Shaping a nanobody against phosphoglycerate mutase

An arginine with two acidic residues just before it in the chain marked this site on phosphoglycerate mutase from Actinomycetaceae. Nearby lay a helix mixing charged and small nonpolar side chains, along with several loops.

The target sequence was: MTEPATSSPATVTAPASDTNFAVETHDDGANRIVFVRHGQTDYNVERRFQGVIDRPLNTCGRKQAERAGEVLAKRVLSRSAQVGVSVASQTSNKVVIVCSPLSRASETAELMAGVFRAQGGDVEGPIVDERLIERNYGLFEGLTLPEAREKYPDLVDAWRQTGESGEASIEPSDVVGARVRDATFEAARQAPSDATVIVVAHGAAILRGLITCMGLNPLEFDAMRGLDNCHWSELVRVGGGGSGASGAPSFRLAAHNIGYREDVLGA

The starting nanobody was: QLQLVESGGGLVQAGGSLRLSCTASGSVTYMGWFRQGPGKEREFVAYIFVRDGSAYYADSVKGRFTISRDNAKNTLYLQMNSLKSEDTAVYYCAAFGASGSSGLVWGKGTRVTVSS

Predicted structure:
């Protein structure tokens, strides 16, 4: 999947002003995107930098994926556009799932797909998109913060000040954001307009992707926390896409870091 | 193990062009270039994803540099146009292997010097 053939100019046309904030349906793809962070791995428990190093889900992570799938399915499937509005469109059970190539994300996506299908979802995928891979943490890969500080004290100090370190070979946040946005917008554009696109990926990748999808710069904007394992965030399309000078779709954050409570029985 | 061999570095005048090459010995998920200028941190230049050819650039090189791949030769290219003195650096090929937990694999680097 590649960027669309049409150009995506930097200029955004004027947003809606004093109208109702109903979400408009657009023929150029899905209007709702949900980002899901993969389930727990042992590296998460050990608090190790886990970028492009491929670590599998642990038992807790697989249970998280199934439980998150159950909760998210109730939120996503059979959703009506608006309650009480006379709309010709039907409640949609269509879901398109795209995921990172790393096993922790792809297995989370497969488990969620199974749950969605069992609850009547019309699921396409999971479709692997390599651009959804986690932020590359370079020299820090596999280390805990104390181990990284012992081995590379100056690099850790530099990284903690800005969240960036070229010398540690850590992938720049704006590059991460751009590749995740491109993968996400292409998936949305290829999906039916009444489908929900589910993007299963990673903490750093999702955070930078969300910021970038909202038209903000992840090198400068730092007011958002990352997602917990198997939590999700939601973007909804607003305004016109692919018309006028901008051509780029506009999305707003509708929900951030949603998930089941840690105190839920059976977790 | 995955190995990378760079070539194409050299001396060039400002405004000129140069093309770097990097041949990979095995399968990769994506490849790219980093560079380290005198007294500076190593910085990202560009990535290309092997399967779909998607490319991403640092802001400082957008519009001047083009990354591409020859799949038959398993070779990565960086076409550098409109070179500036601040592009002077050692350029490192980097690749992300399809297997294992080794992370990023680096080449030994090739020196580019842009004279004013």
């Amino acid at each position: 999947m590649t960027e669309p053939a049409t150009s995506s100019p930097a200029t955004v046309t004027a947003p809606a002003s004093d109208t109702n904030f109903a979400v408009e349906t657009h023929d150029d793809g899905a209007n709702r995107i949900v980002f899901v962070r993969h389930g727990q791995t042992d590296y998460n428990v050990e608090r190790r930098f886990q970028g492009v190093i491929d670590r599998p889900l642990n038992t807790c992570g697989r249970k998280q994926a199934e439980r998150a799938g159950e909760v998210l399915a109730k939120r996503v499937l059979s959703r009506s556009a608006q309650v009480g509005v006379s709309v010709a469109s039907q409640t949609s059970n269509k879901v398109v799932i795209v995921c990172s190539p790393l096993s922790r994300a792809s297995e989370t996506a497969e488990l969620m797909a199974g749950v969605f299908r069992a609850q009547g979802g019309d699921v396409e995928g999971p479709i692997v998109d390599e651009r959804l891979i986690e932020r590359n943490y370079g020299l820090f890969e596999g280390l805990t913060l104390p181990e990284a500080r012992e081995k590379y004290p100056d690099l850790v100090d530099a990284w903690r000040q800005t969240g960036e370190s070229g010398e540690a070979s850590i992938e720049p946040s704006d590059v991460v954001g751009a590749r995740v946005r491109d993968a996400t917008f292409e998936a949305a554009r290829q999906a039916p307009s009444d489908a929900t696109v589910i993007v299963v990926a990673h903490g750093a990748a999702i955070l930078r992707g969300l910021i970038t999808c909202m038209g903000l710069n992840p090198l400068e904007f730092d007011a958002m926390r990352g997602l917990d394992n198997c939590h999700w965030s939601e973007l909804v399309r607003v305004g016109g896409g692919g018309s006028g000078a901008s051509g780029a779709p506009s999305f707003r954050l509708a929900a951030h870091n949603i998930g089941y409570r840690e105190d839920v029985l059976g977790a | 193990q995955l190995q990378l061999v760079e070539s194409g570095g050299g001396l060039v005048q400002a405004g000129g062009s140069l093309r770097l090459s990097c041949t990979a010995s095995g399968s990769v998920t994506y490849m790219g270039w980093f560079r380290q200028g005198p007294g500076k941190e190593r910085e990202f230049v560009a990535y290309i994803f092997v399967r779909d050819g998607s490319a991403y650039y640092a802001d400082s090189v957008k519009g001047r540099f083009t990354i591409s791949r020859d799949n038959a030769k398993n070779t990565l290219y960086l076409q550098m146009n409109s070179l500036k003195s601040e592009d002077t650096a050692v350029y490192y090929c980097a690749a992300f292997g399809a297997s294992g937990s080794s992370g990023l694999v680096w080449g030994k680097g090739t020196r580019v010097t842009v004279s004013s």

Numbering runs sequentially along each chain and follows no antibody scheme. All structures and binding outcomes here were estimated by computation, and none has been measured.

The arginine was target R131, which met binder F49, D52, S54 and Y56 in and around CDR2. Beside it, target E130 touched binder T29, F49 and R51, while the nanobody's framework residues F44 and Y47 lay against target V175. Each design was built from the best one so far, the working design, and compared with it.

Think of F49Y, in CDR2, as a predicted downgrade to binding. The phenylalanine had rested against target E130, R131 and R179, whereas the tyrosine variant could not be placed reliably. Since the only addition was a hydroxyl, the ring tip may have lacked room or a partner for a polar group. F49 stayed.

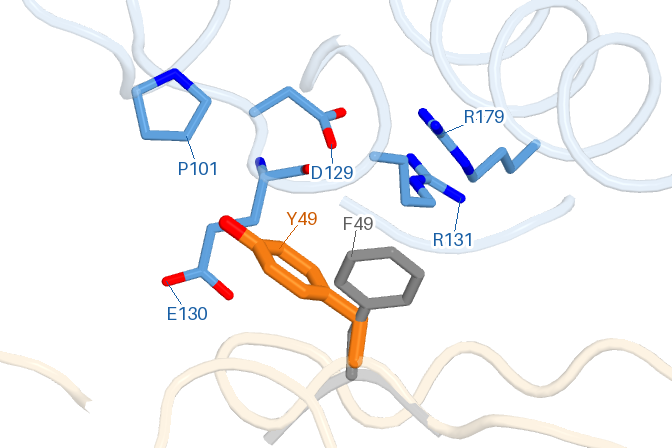
F49Y is laid onto the earlier design's pose near target E130, R131 and R179, with the old side chain gray, the new one orange and target residues blue. Throughout, dashed lines are the polar contacts of just the one model drawn; the text counts only contacts that most of the models share.

The Y30G substitution in CDR1 seemed to hurt predicted binding. Y30 had only grazed target V52, I133 and N136, yet glycine left the binding mode uncertain. Such light contacts hardly explained the loss, though the ring may have helped support the loop.

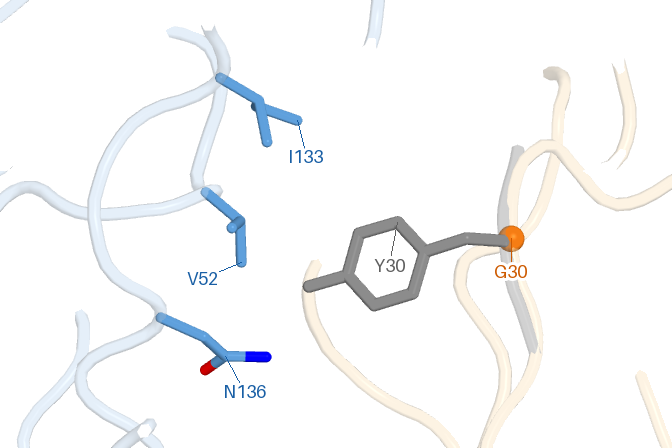
Y30G is laid onto the earlier design's pose beside target V52, I133 and N136.

With T29N, one position earlier in CDR1, the modelled affinity fell. Threonine had leaned on target E130, and asparagine gave no dependable complex. Trading a branched side chain and its methyl group for a polar amide may have spoiled that packing.

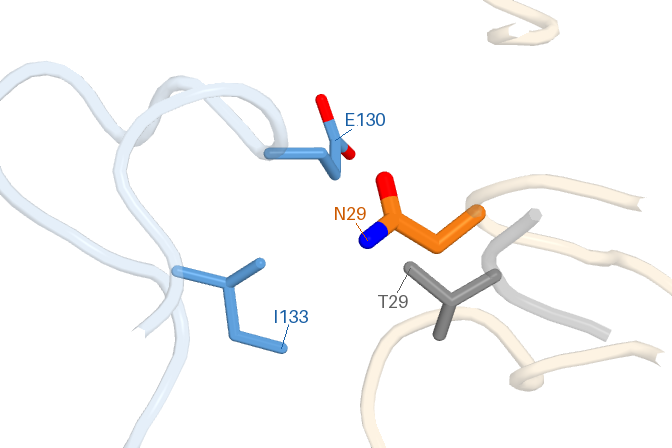
T29N is shown with target E130 and I133.

Think of Y56R, just past CDR2, as a step down in computed binding. Tyrosine had lain across target R131, A178, R179 and D182, hydrogen bonding to D182, while the arginine variant found no convincing placement. Arginine could in principle pair with that aspartate, but it probably paid for losing the ring and bringing positive charge near the target's arginines.

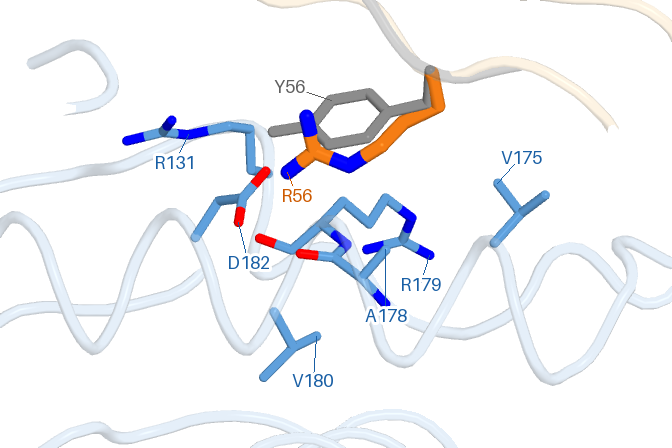
Y56R is laid onto the earlier design's pose near target R131, A178, R179 and D182.

The F49T substitution appeared to weaken binding in the prediction. Without the ring that had covered target E130, R131 and R179, the nanobody's position was uncertain. Threonine was presumably too short to span the aliphatic stems of those charged side chains.

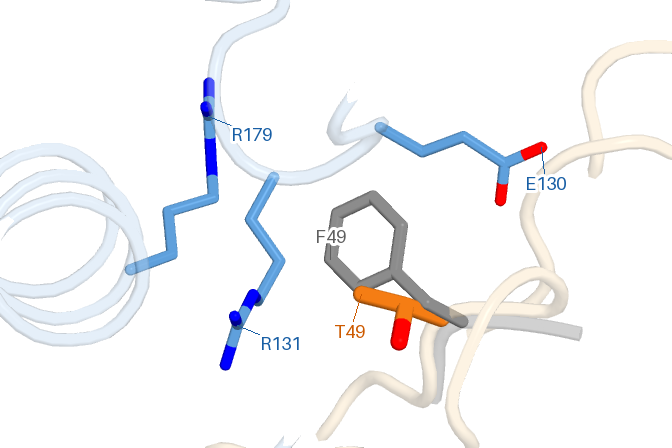
F49T is laid onto the earlier design's pose beside target E130, R131 and R179.

With Y30N, the expected affinity dropped, so the starting sequence remained the working design. Tyrosine's glancing approach to target V52, I133 and N136 gave way to an unreliable model. Asparagine lacks glycine's unusual flexibility, so the two losses together suggested that the ring itself mattered.

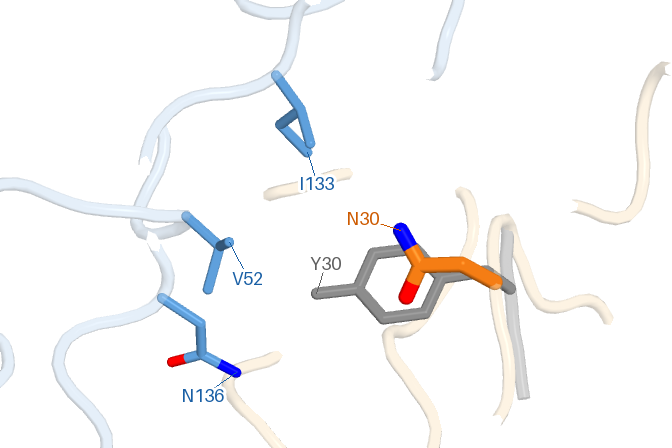
Y30N is shown with target V52, I133 and N136.

Think of D52V, in CDR2, as a large upgrade to predicted binding. The aspartate had formed a salt bridge with target R131, but it had also sat near the like charge of target D129. Valine packed against R131 and made a backbone hydrogen bond to target E130. Elsewhere, binder F34 gained contact with target S169, and binder Y47 gained hydrogen bonds to target E171 and R179. Removing a carboxylate that was repelled and costly to desolvate probably outweighed the lost salt bridge and let the whole face settle. This became the working design.

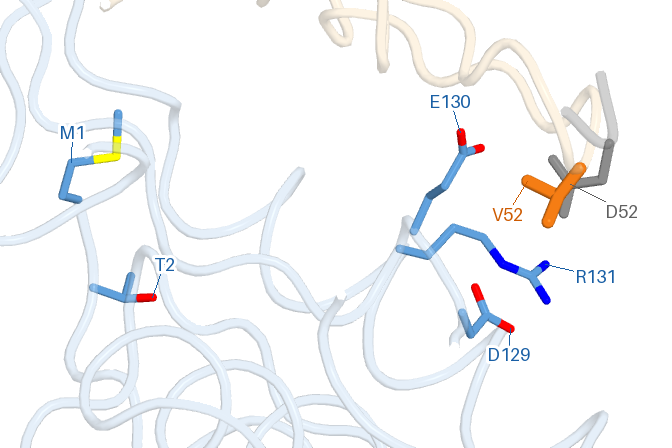
D52V is shown with target D129, E130 and R131.

The Y56Q substitution seemed to hurt modelled binding badly. In the working design, Y56 covered target V175, A178, R179 and D182 and still hydrogen bonded to D182; with glutamine, no trustworthy arrangement emerged. An amide can donate a hydrogen bond too, but it likely could not replace a broad ring lying along the helix.

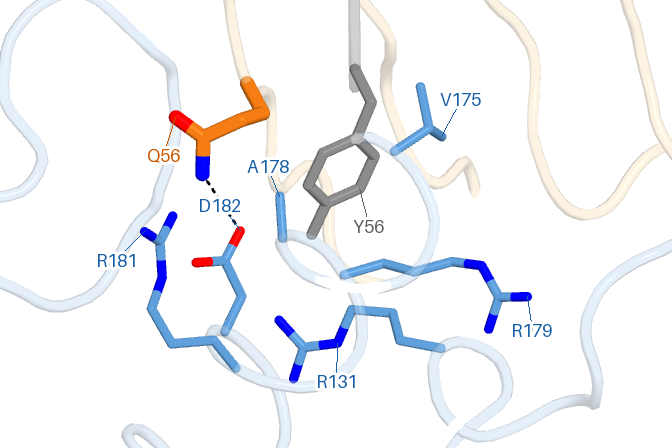
Y56Q is shown with target V175, A178, R179 and D182.

With R51K in CDR2 and G100L in CDR3, made together, the predicted affinity rose, and both entered the working design. Lysine kept arginine's packing and backbone hydrogen bond with target E130. Glycine had skimmed target V52, I53 and D54, and leucine only brushed I53 and D54. These contacts did not explain the gain, and neither substitution could be credited alone.

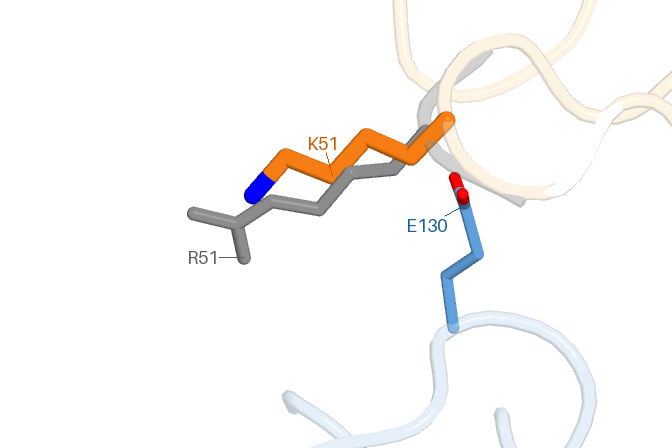
R51K is shown with target E130.

Think of T29I as a step up in computed binding. Isoleucine rested on target E130 as threonine had, while binder K51 lost its packing and backbone hydrogen bond there. The contacts alone therefore offered no clear reason, but isoleucine keeps threonine's branching and adds nonpolar surface, which may have suited the glutamate's stem. I29 was carried forward.

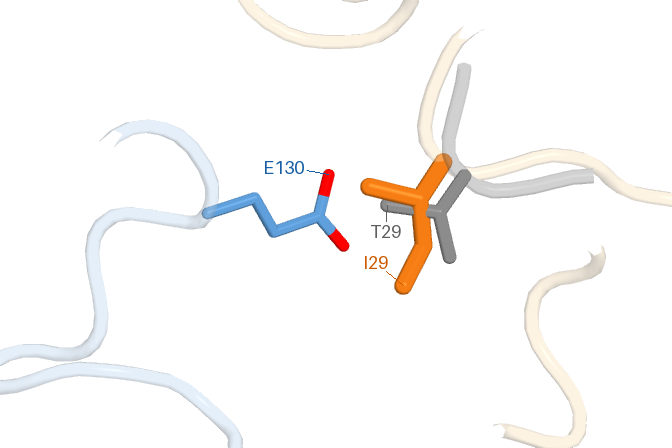
T29I is shown with target E130.

The Y56I substitution appeared to do severe harm to predicted binding. Tyrosine's contacts with target V175, A178, R179 and D182 gave way to a complex too uncertain to interpret. Hydrophobicity alone was apparently insufficient here, as isoleucine has neither a flat face nor a hydroxyl for D182.

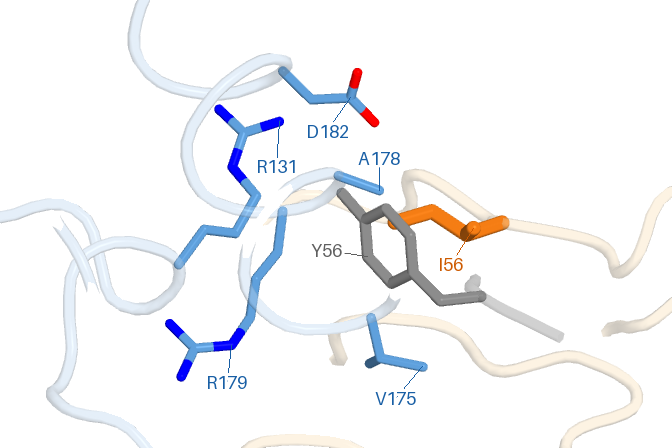
Y56I is shown with target V175, A178, R179 and D182.

With Y56K, the modelled affinity fell sharply, and tyrosine again stayed. Lysine might have replaced the hydrogen bond to target D182 with a salt bridge, but the variant had no credible placement. As with arginine, a flexible cation near target R179 seemed a poor exchange for the ring's packing.

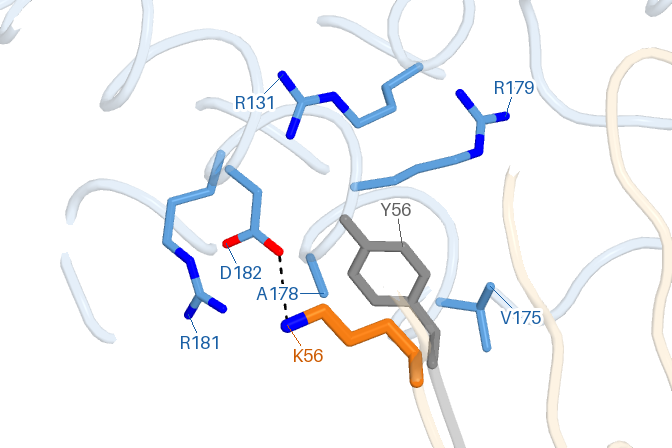
Y56K is shown with target V175, A178, R179 and D182.

Think of F96I, in CDR3, as neutral for predicted binding. Phenylalanine had touched target V52 and I133, and isoleucine kept only target V52. Binder L100 gained packing against target P101 and L102, but binder Y30 lost a hydrogen bond to target N136, and binder R42 lost its packing against target E167. Gains and losses plausibly cancelled, and the working design kept F96.

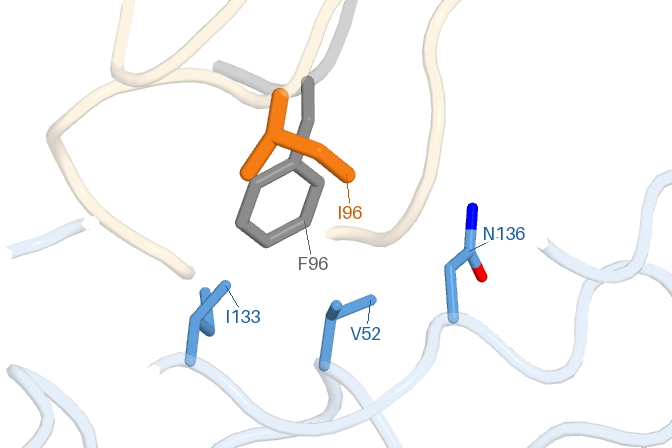
F96I is shown with target V52, I133 and N136.

The I29S substitution seemed to cost a great deal of computed binding. Where isoleucine had pressed against target E130, serine scarcely reached it, and binder R42 lost its packing against target E167. Taken with the threonine and asparagine results, this suggested that the position rewarded branched, nonpolar bulk.

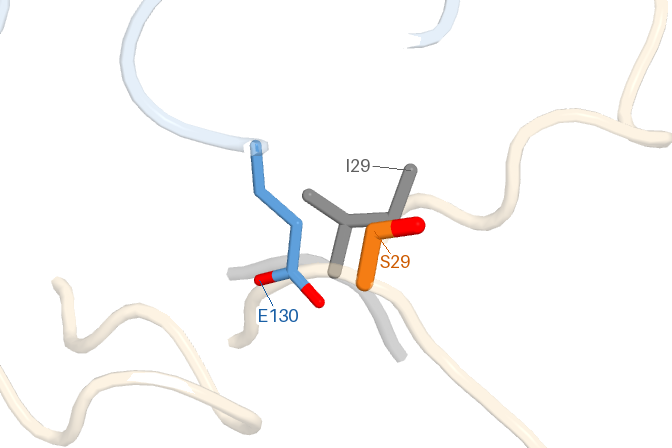
I29S is shown with target E130.

The best design overall carried T29I, R51K, D52V and G100L. It was predicted to bind far better than the starting nanobody, and its interface was modelled with confidence.

Its sequence was: QLQLVESGGGLVQAGGSLRLSCTASGSVIYMGWFRQGPGKEREFVAYIFVKVGSAYYADSVKGRFTISRDNAKNTLYLQMNSLKSEDTAVYYCAAFGASLSSGLVWGKGTRVTVSS

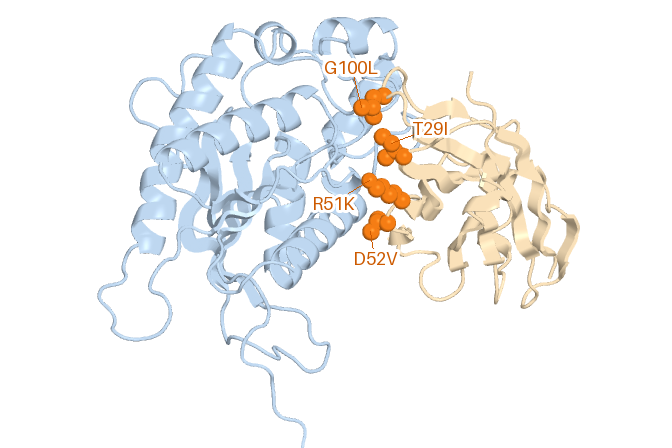
The whole final complex is shown with the target pale blue, the binder pale orange and the side chains that differ from the start as orange spheres.

Although this site was rich in charge, the predictions favored a binder that covered it with rings and nonpolar side chains. They preferred isoleucine at binder position 29 against target E130, valine at 52 against target R131, and phenylalanine at 49 across target E130, R131 and R179. At binder position 56 they favored tyrosine, which combined packing along the helix with a hydrogen bond to target D182, and at 30 another tyrosine, which hydrogen bonded to target N136 in the best design.

Binder F34, R42, F44, Y47, S54 and W106 supplied further contacts but were never varied. Position 96 tolerated either phenylalanine or isoleucine, and K51 and L100 were supported only as a pair. The predictions argued against small polar residues at binder position 29, an added hydroxyl at 49, and removing the rings at 30, 49 or 56. They also disfavored aspartate at 52, near target D129, even though it made a salt bridge with target R131.